Target, a RinA-family phage transcriptional regulator from Methylomusa anaerophila: MAVCIKKHRLSKNTFKYVEQEIRQYKNNLKELSRLKNDIILETPEKQEGRSNSVGNSTASKAVKISMDRKIIELEKIQKAIEKTYHRLCHDKQSIMEEYWQSRYTTAGLAYKLGVDERTIRRWKQYIVYSVAAELNYL

Starting binder, a nanobody numbered sequentially rather than by an antibody scheme: EVQLQESGGGLVQAGGSLRLSCAASGSISSDDIPGWYRQAPGKQREVVAVIYDDGDTKYVDSVKGRFTISRDNAKNTVYLQMNSLKPEDTAVYYCNVEIISFPIYDEWGKGTLVTVSS

Modelled complex:
Amino acid sequence: MAVCIKKHRLSKNTFKYVEQEIRQYKNNLKELSRLKNDIILETPEKQEGRSNSVGNSTASKAVKISMDRKIIELEKIQKAIEKTYHRLCHDKQSIMEEYWQSRYTTAGLAYKLGVDERTIRRWKQYIVYSVAAELNYL
Amino acid sequence: EVQLQESGGGLVQAGGSLRLSCAASGSISSDDIPGWYRQAPGKQREVVAVIYDDGDTKYVDSVKGRFTISRDNAKNTVYLQMNSLKPEDTAVYYCNVEIISFPIYDEWGKGTLVTVSS
Repeated sequence: MAVCIKKHRLSKNTFKYVEQEIRQYKNNLKELSRLKNDIILETPEKQEGRSNSVGNSTASKAVKISMDRKIIELEKIQKAIEKTYHRLCHDKQSIMEEYWQSRYTTAGLAYKLGVDERTIRRWKQYIVYSVAAELNYL
Repeated sequence: EVQLQESGGGLVQAGGSLRLSCAASGSISSDDIPGWYRQAPGKQREVVAVIYDDGDTKYVDSVKGRFTISRDNAKNTVYLQMNSLKPEDTAVYYCNVEIISFPIYDEWGKGTLVTVSS
């Protein structure tokens, strides 16, 4: 059977990158929406010539979206974050919702959840490593 | 849970105007992305207009200059002002809101019929 990753640590730079992507989750979702809508709502090619663009424009736009490198990258990150979120207990979900949305300090969230700050820091590390694993950085 | 209800559809002559409203039962955050979609008989649903958190708007080419999307945060309502209506605008119009949350999801209204006669 395949087993989970052993003995691997994230570099400080990779840890900070993954943490930043979690913090930017909502902004990344907004960017994804704009990127897809920009493709969907782009003006059709000029009608001169023999182009039959009307019949294929919806399928062509779906292909453009699926092949867009920035959309692919953002969707990969989105899916990793969401997959991790859905596997977490409610307390760890609160870290994703509250802490990284800049509503609470570590101390504030520890007080709200009735745990010490060391517990919050360990939960943050667990979450970052879980997202990194989904992104294949471990 | 947010529920969306459209109103303002109906029968109108070409060249006329209608204002569609979409009332939300719950709060819509400034981060959320409202939009209007339409589906004509025998066609796929298409995006008509979208409004973003910074107030930027986007429209399908066929309605540019004629339709205006707006929102009223105090009333928790999204609008579509439709001017200079044409028979090809005949469709069921749907309100949609992309709820920017963990995770992202869409809420859809049930639709309102707009018929434009020549």

The site is mostly helical. The binder's CDR1 and CDR2 face the target's Lys30, Arg34, Asn37 and Asp38, while its framework meets target Leu41 and Thr43. CDR3 reaches a largely hydrophobic patch around target Tyr25, Leu29, Ile81, Tyr85 and Met96.

All structures and outcomes here are computed, with no experiment behind them. Each mutant carries replacements in the reference, the best binder so far.

## Mutant 1

Only improved binders are worth keeping. Does Glu98→Gln with Ser101→Thr qualify?

Prediction: It qualifies; binding goes up, and this becomes the reference.

In CDR3, Gln98 sheds a negative charge but keeps the hydrogen bond to target Ser33. Thr101, like serine, only grazes target Tyr25, Lys26 and Leu29. These unchanged contacts do not explain the gain.

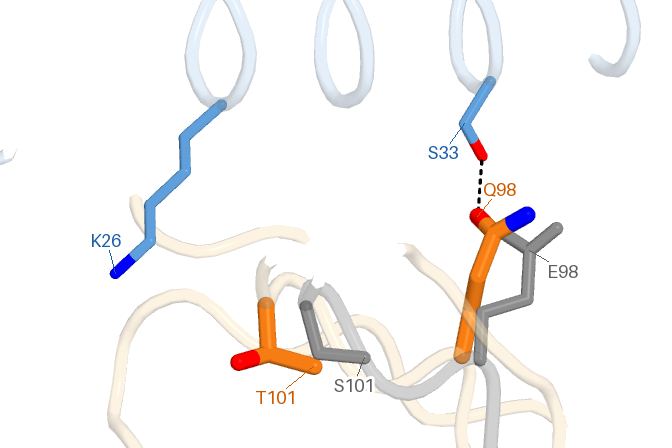
Glu98→Gln and Ser101→Thr near target Lys26 and Ser33, with old side chains gray, new ones orange and target residues blue. Each close-up shows one of several predicted models, with close polar atoms joined by dashes; some don't hold up in repeat predictions, and the text doesn't count them.

## Mutant 2

Would Tyr59→Met with Phe102→Trp bind better or worse than the reference?

Prediction: Neither; about the same, so the reference stays.

Trp102 keeps phenylalanine's packing against target Tyr25, Ile81, Tyr85 and Met96, and adds Glu97 and Gln101. Position 59 in CDR2 still just brushes target Leu41, which binder Val60 stops packing against. The patch apparently accommodates either aromatic ring.

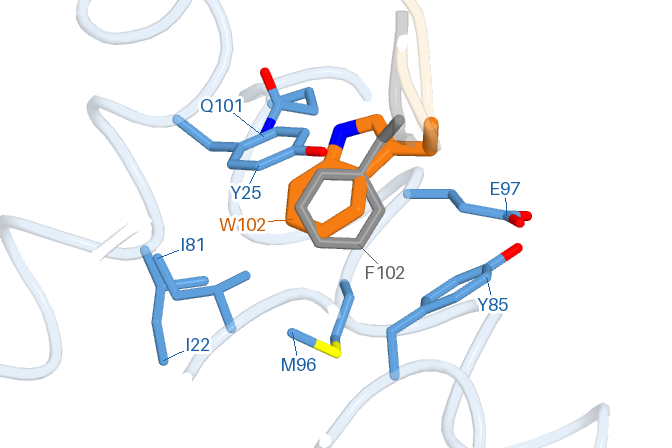
Phe102→Trp among target Tyr25, Ile81, Tyr85, Met96, Glu97 and Gln101.

## Mutant 3

Do Pro34→Met and Ile99→Pro leave the target more firmly bound?

Prediction: No, far less firmly.

Position 34 in CDR1 has no stable target contact before or after, and position 99 gains only a faint touch on target Leu29. Binder Asp31 picks up target Lys26, while binder Pro103 loses target Glu82. Removing one proline and adding another may distort the loops.

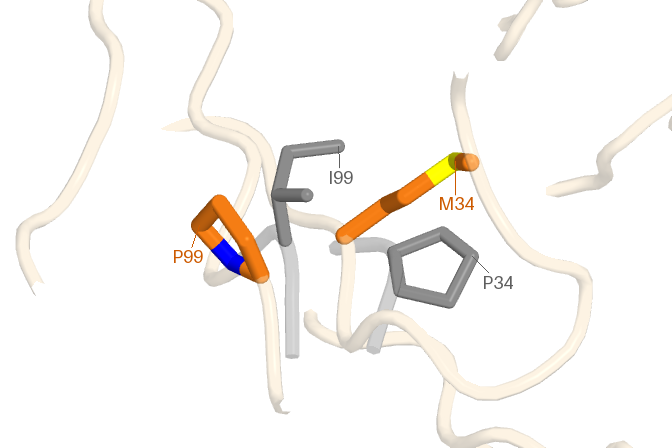
Pro34→Met and Ile99→Pro, with no target residue close enough to draw.

## Mutant 4

Is Asp54→Met with Phe102→Asp an improvement worth keeping?

Prediction: It isn't; binding drops sharply.

The mutant cannot be placed reliably, so its contacts are unknown. Methionine cannot reproduce Asp54's salt bridge to target Arg34, and aspartate offers a small charged group where a ring met the hydrophobic patch. Either could be costly.

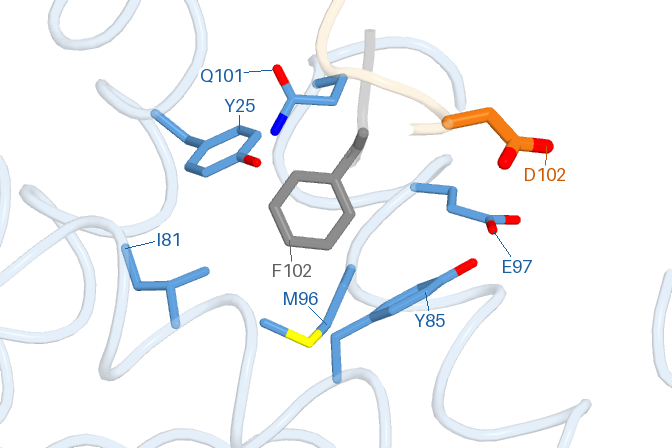
Phe102→Asp laid onto the reference's pose, beside target Tyr25, Ile81, Tyr85 and Met96.

## Mutant 5

How does Ile33→Arg with Asp54→Asn compare with the reference?

Prediction: It binds much worse.

Ile33 packs against target Lys30, whereas Arg33 hydrogen-bonds to that residue's backbone. Neutral Asn54 loses the salt bridge to target Arg34. Both replacements make the binder more positive opposite two basic residues, a likely mismatch.

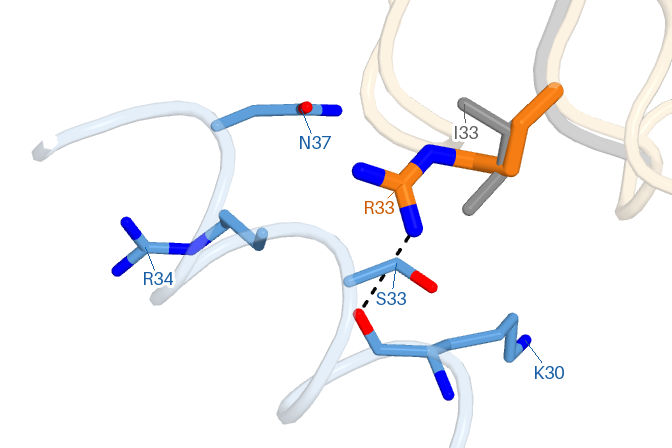
Ile33→Arg near target Lys30, Ser33, Arg34 and Asn37.

## Mutant 6

Is the target held more firmly with Tyr52→Leu and Ile100→Leu?

Prediction: No, less firmly.

Leu52 still packs on target Arg34 but loses the hydrogen bond to Asn37. Ile100 lies against target Lys26, Leu29 and Lys30; Leu100, branched differently, keeps only Lys30. Binder Ile33 and Asp53 also lose contacts with that lysine. Despite new packing elsewhere, the fit here seems poorer.

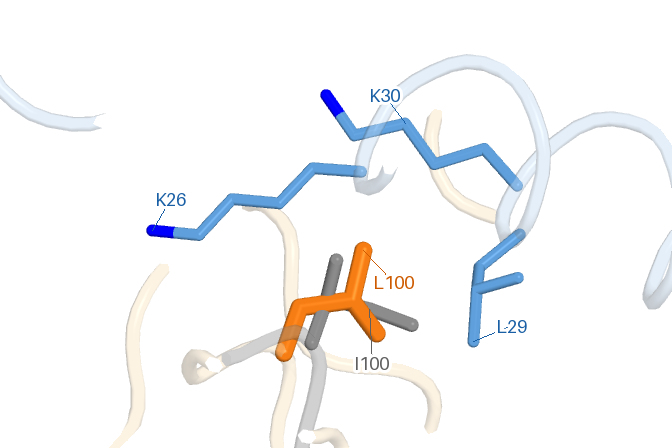
Ile100→Leu beside target Lys26, Leu29 and Lys30.

## Mutant 7

Does Tyr59→Phe with Phe102→Gly qualify as an improvement?

Prediction: It doesn't; binding falls steeply.

No dependable pose emerges. Position 59 loses just a hydroxyl at the interface's edge, while glycine removes the whole ring that meets target Tyr25, Ile81, Tyr85 and Met96. The missing ring is the likelier cause, though it is not tested alone.

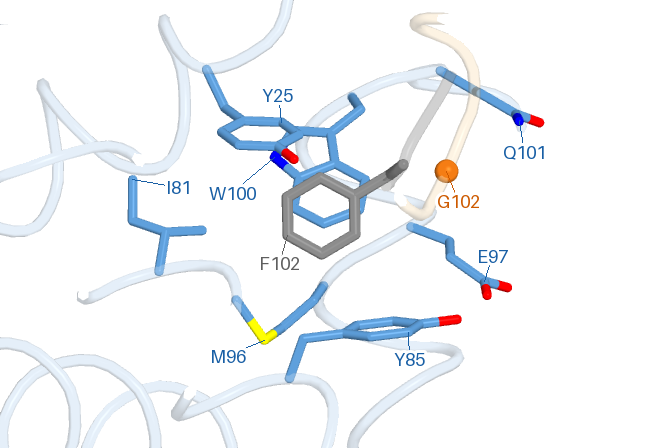
Phe102→Gly with target Tyr25, Ile81, Tyr85 and Met96.

## Mutant 8

Would Tyr52→Pro with Lys58→Arg bind better or worse?

Prediction: Far worse than the reference.

Arg58 preserves the salt bridge to target Asp38 and adds packing on Leu41. Pro52 gives up tyrosine's contacts with target Arg34 and Asn37, and binder Asp56 loses its bridge to Arg34. Proline may disturb the shape of CDR2.

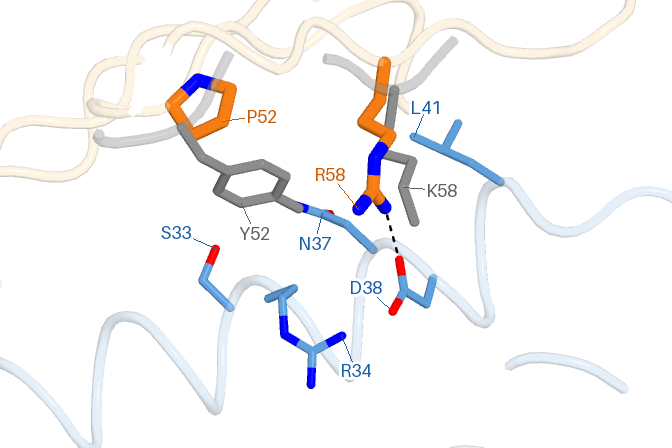
Tyr52→Pro and Lys58→Arg near target Arg34, Asn37, Asp38 and Leu41.

## Mutant 9

Do Ile33→Asn and Pro103→Leu tighten the hold on the target?

Prediction: No, they loosen it greatly.

Polar Asn33 only skims target Lys30, where isoleucine packs. Pro103 rests on target Glu82, Tyr85 and His86, but Leu103 retains just His86. Binder Gln98 also loses its hydrogen bond to target Ser33. New polar contacts elsewhere apparently fail to compensate.

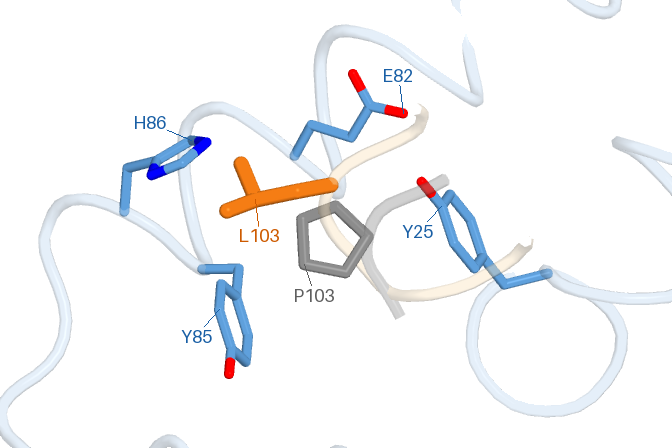
Pro103→Leu near target Tyr25, Glu82, Tyr85 and His86.

## Mutant 10

Does Lys58→Thr with Thr101→Val earn a place as a stronger binder?

Prediction: It doesn't; binding goes down.

Short, neutral Thr58 cannot form lysine's salt bridge to target Asp38. Val101 remains peripheral and no longer brushes target Leu29. The lost charge pair is a plausible cause.

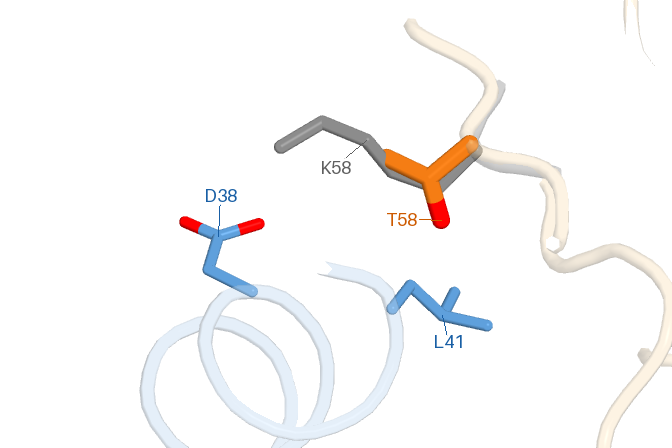
Lys58→Thr beside target Asp38 and Leu41.

## Mutant 11

Is Tyr59→Pro with Pro103→Asp better or worse at binding?

Prediction: Worse than the reference.

Position 59 still grazes target Leu41, though binder Asp61 loses its packing on target Thr43. Asp103, like leucine earlier, keeps target His86 but loses Glu82 and Tyr85. Proline may be what shapes CDR3 against this helix.

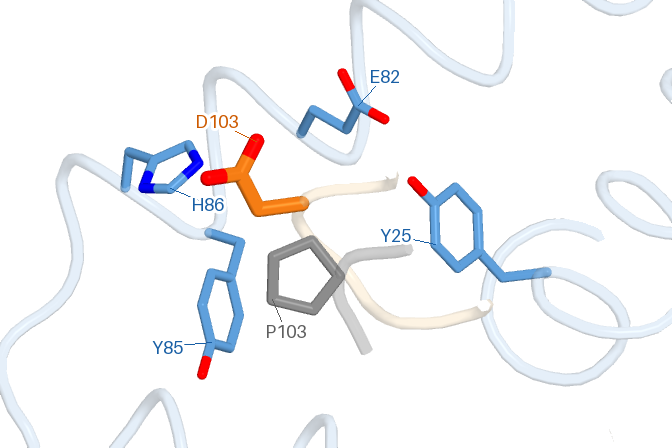
Pro103→Asp near target Tyr25, Glu82, Tyr85 and His86.

## Mutant 12

Do Tyr52→Phe and Tyr59→Arg leave the target more firmly bound?

Prediction: No, about as firmly, and the reference is unchanged.

Phe52 gives up the hydrogen bond to target Asn37 but packs on both Asn37 and Arg34. Arg59 stays marginal. Considering the leucine and proline mutants too, the ring at 52 seems to matter more than its hydroxyl.

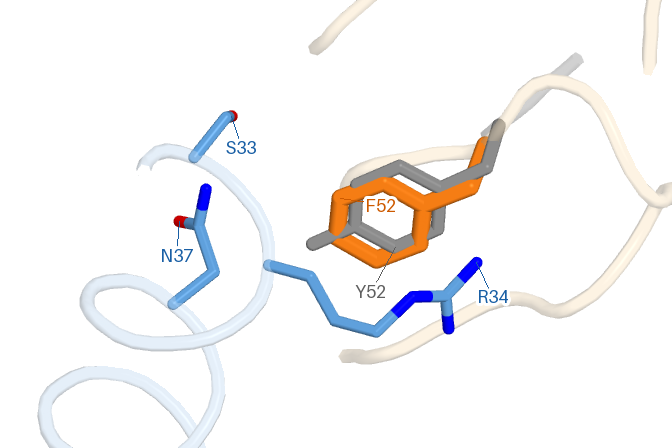
Tyr52→Phe beside target Ser33, Arg34 and Asn37.

## Mutant 13

Does Ile104→Arg qualify as a gain in binding?

Prediction: It qualifies; binding rises, making this the reference.

Arg104 keeps the backbone hydrogen bond to target Tyr25 and the packing on Leu29. It adds salt bridges to target Glu75 and Glu82, and takes over packing on Glu82 from binder Pro103. Arginine probably suits this spot because its hydrocarbon stem substitutes for isoleucine while its charged tip reaches the acids.

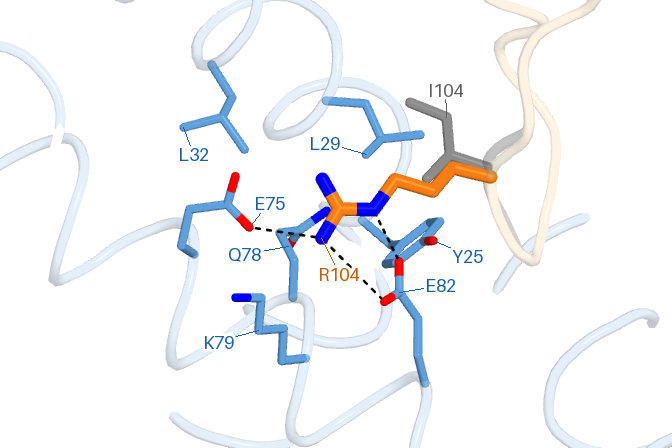
Ile104→Arg among target Tyr25, Leu29, Glu75 and Glu82.

## Mutant 14

Would Ile99→Arg with Tyr105→Lys bind better or worse?

Prediction: Better than the reference, which it replaces.

Neither original CDR3 residue contacts the target consistently. Arg99 merely brushes target Leu29, and Lys105 makes no lasting contact. Direct contacts leave this gain unexplained, and neither replacement can be credited alone.

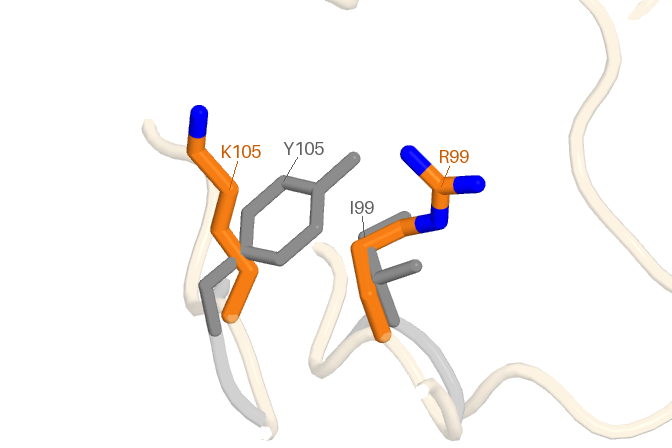
Ile99→Arg and Tyr105→Lys, with no target residue near enough to show.

## Mutant 15

Is the target bound more firmly with Asp56→Tyr?

Prediction: No, about as firmly, so Asp56 stays.

Tyr56 loses the salt bridge to target Arg34 and hardly touches it, but binder Asp53 forms a new bridge there. The neighboring aspartates of CDR2 seem able to cover for this loss.

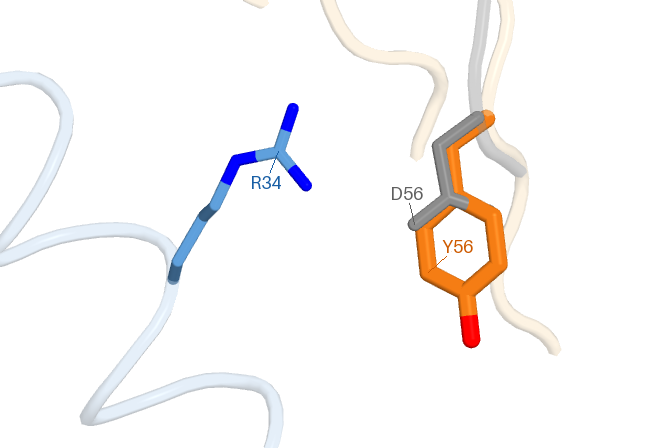
Asp56→Tyr beside target Arg34.

## What the target wants

The best design is mutant 14, carrying Glu98→Gln, Ile99→Arg, Ser101→Thr, Ile104→Arg and Tyr105→Lys. It has a confidently modelled interface and is predicted to bind far better than the start.

Final sequence: EVQLQESGGGLVQAGGSLRLSCAASGSISSDDIPGWYRQAPGKQREVVAVIYDDGDTKYVDSVKGRFTISRDNAKNTVYLQMNSLKPEDTAVYYCNVQRITFPRKDEWGKGTLVTVSS

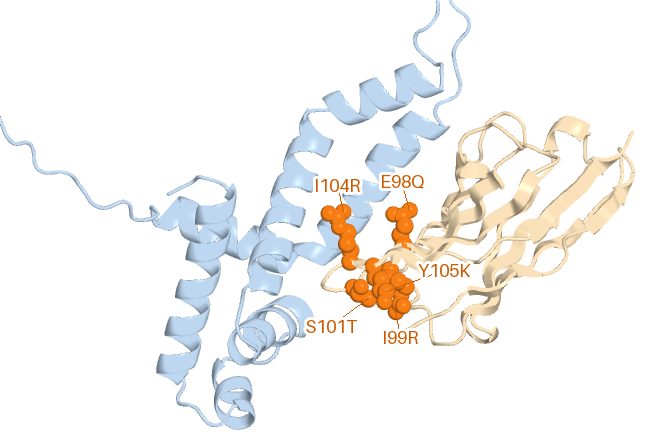
The final complex, target pale blue and binder pale orange, with side chains that differ from the start as orange spheres.

In CDR3, the predictions favor a large aromatic at 102 for the target's hydrophobic patch, flanked by Ile100 against target Lys26, Leu29 and Lys30, and Pro103 against target Tyr85. Gln98 maintains the hydrogen bond to target Ser33. Arginine at 104, pairing with target Glu75 and Glu82, is the one gain traced to a single replacement.

In CDR1 and CDR2, they favor complementary charges: binder Asp31, Asp53 and Asp54 opposite target Lys30 and Arg34, and a long positive side chain at 58 opposite target Asp38. An aromatic ring suits 52, while 56 and 59 appear more tolerant.

The predictions discourage small or charged residues at 102, polar residues at 33, losing the acid at 54 or the proline at 34 or 103, and introducing proline at 52 or 99. These warnings all come from paired replacements, so individual blame remains an inference.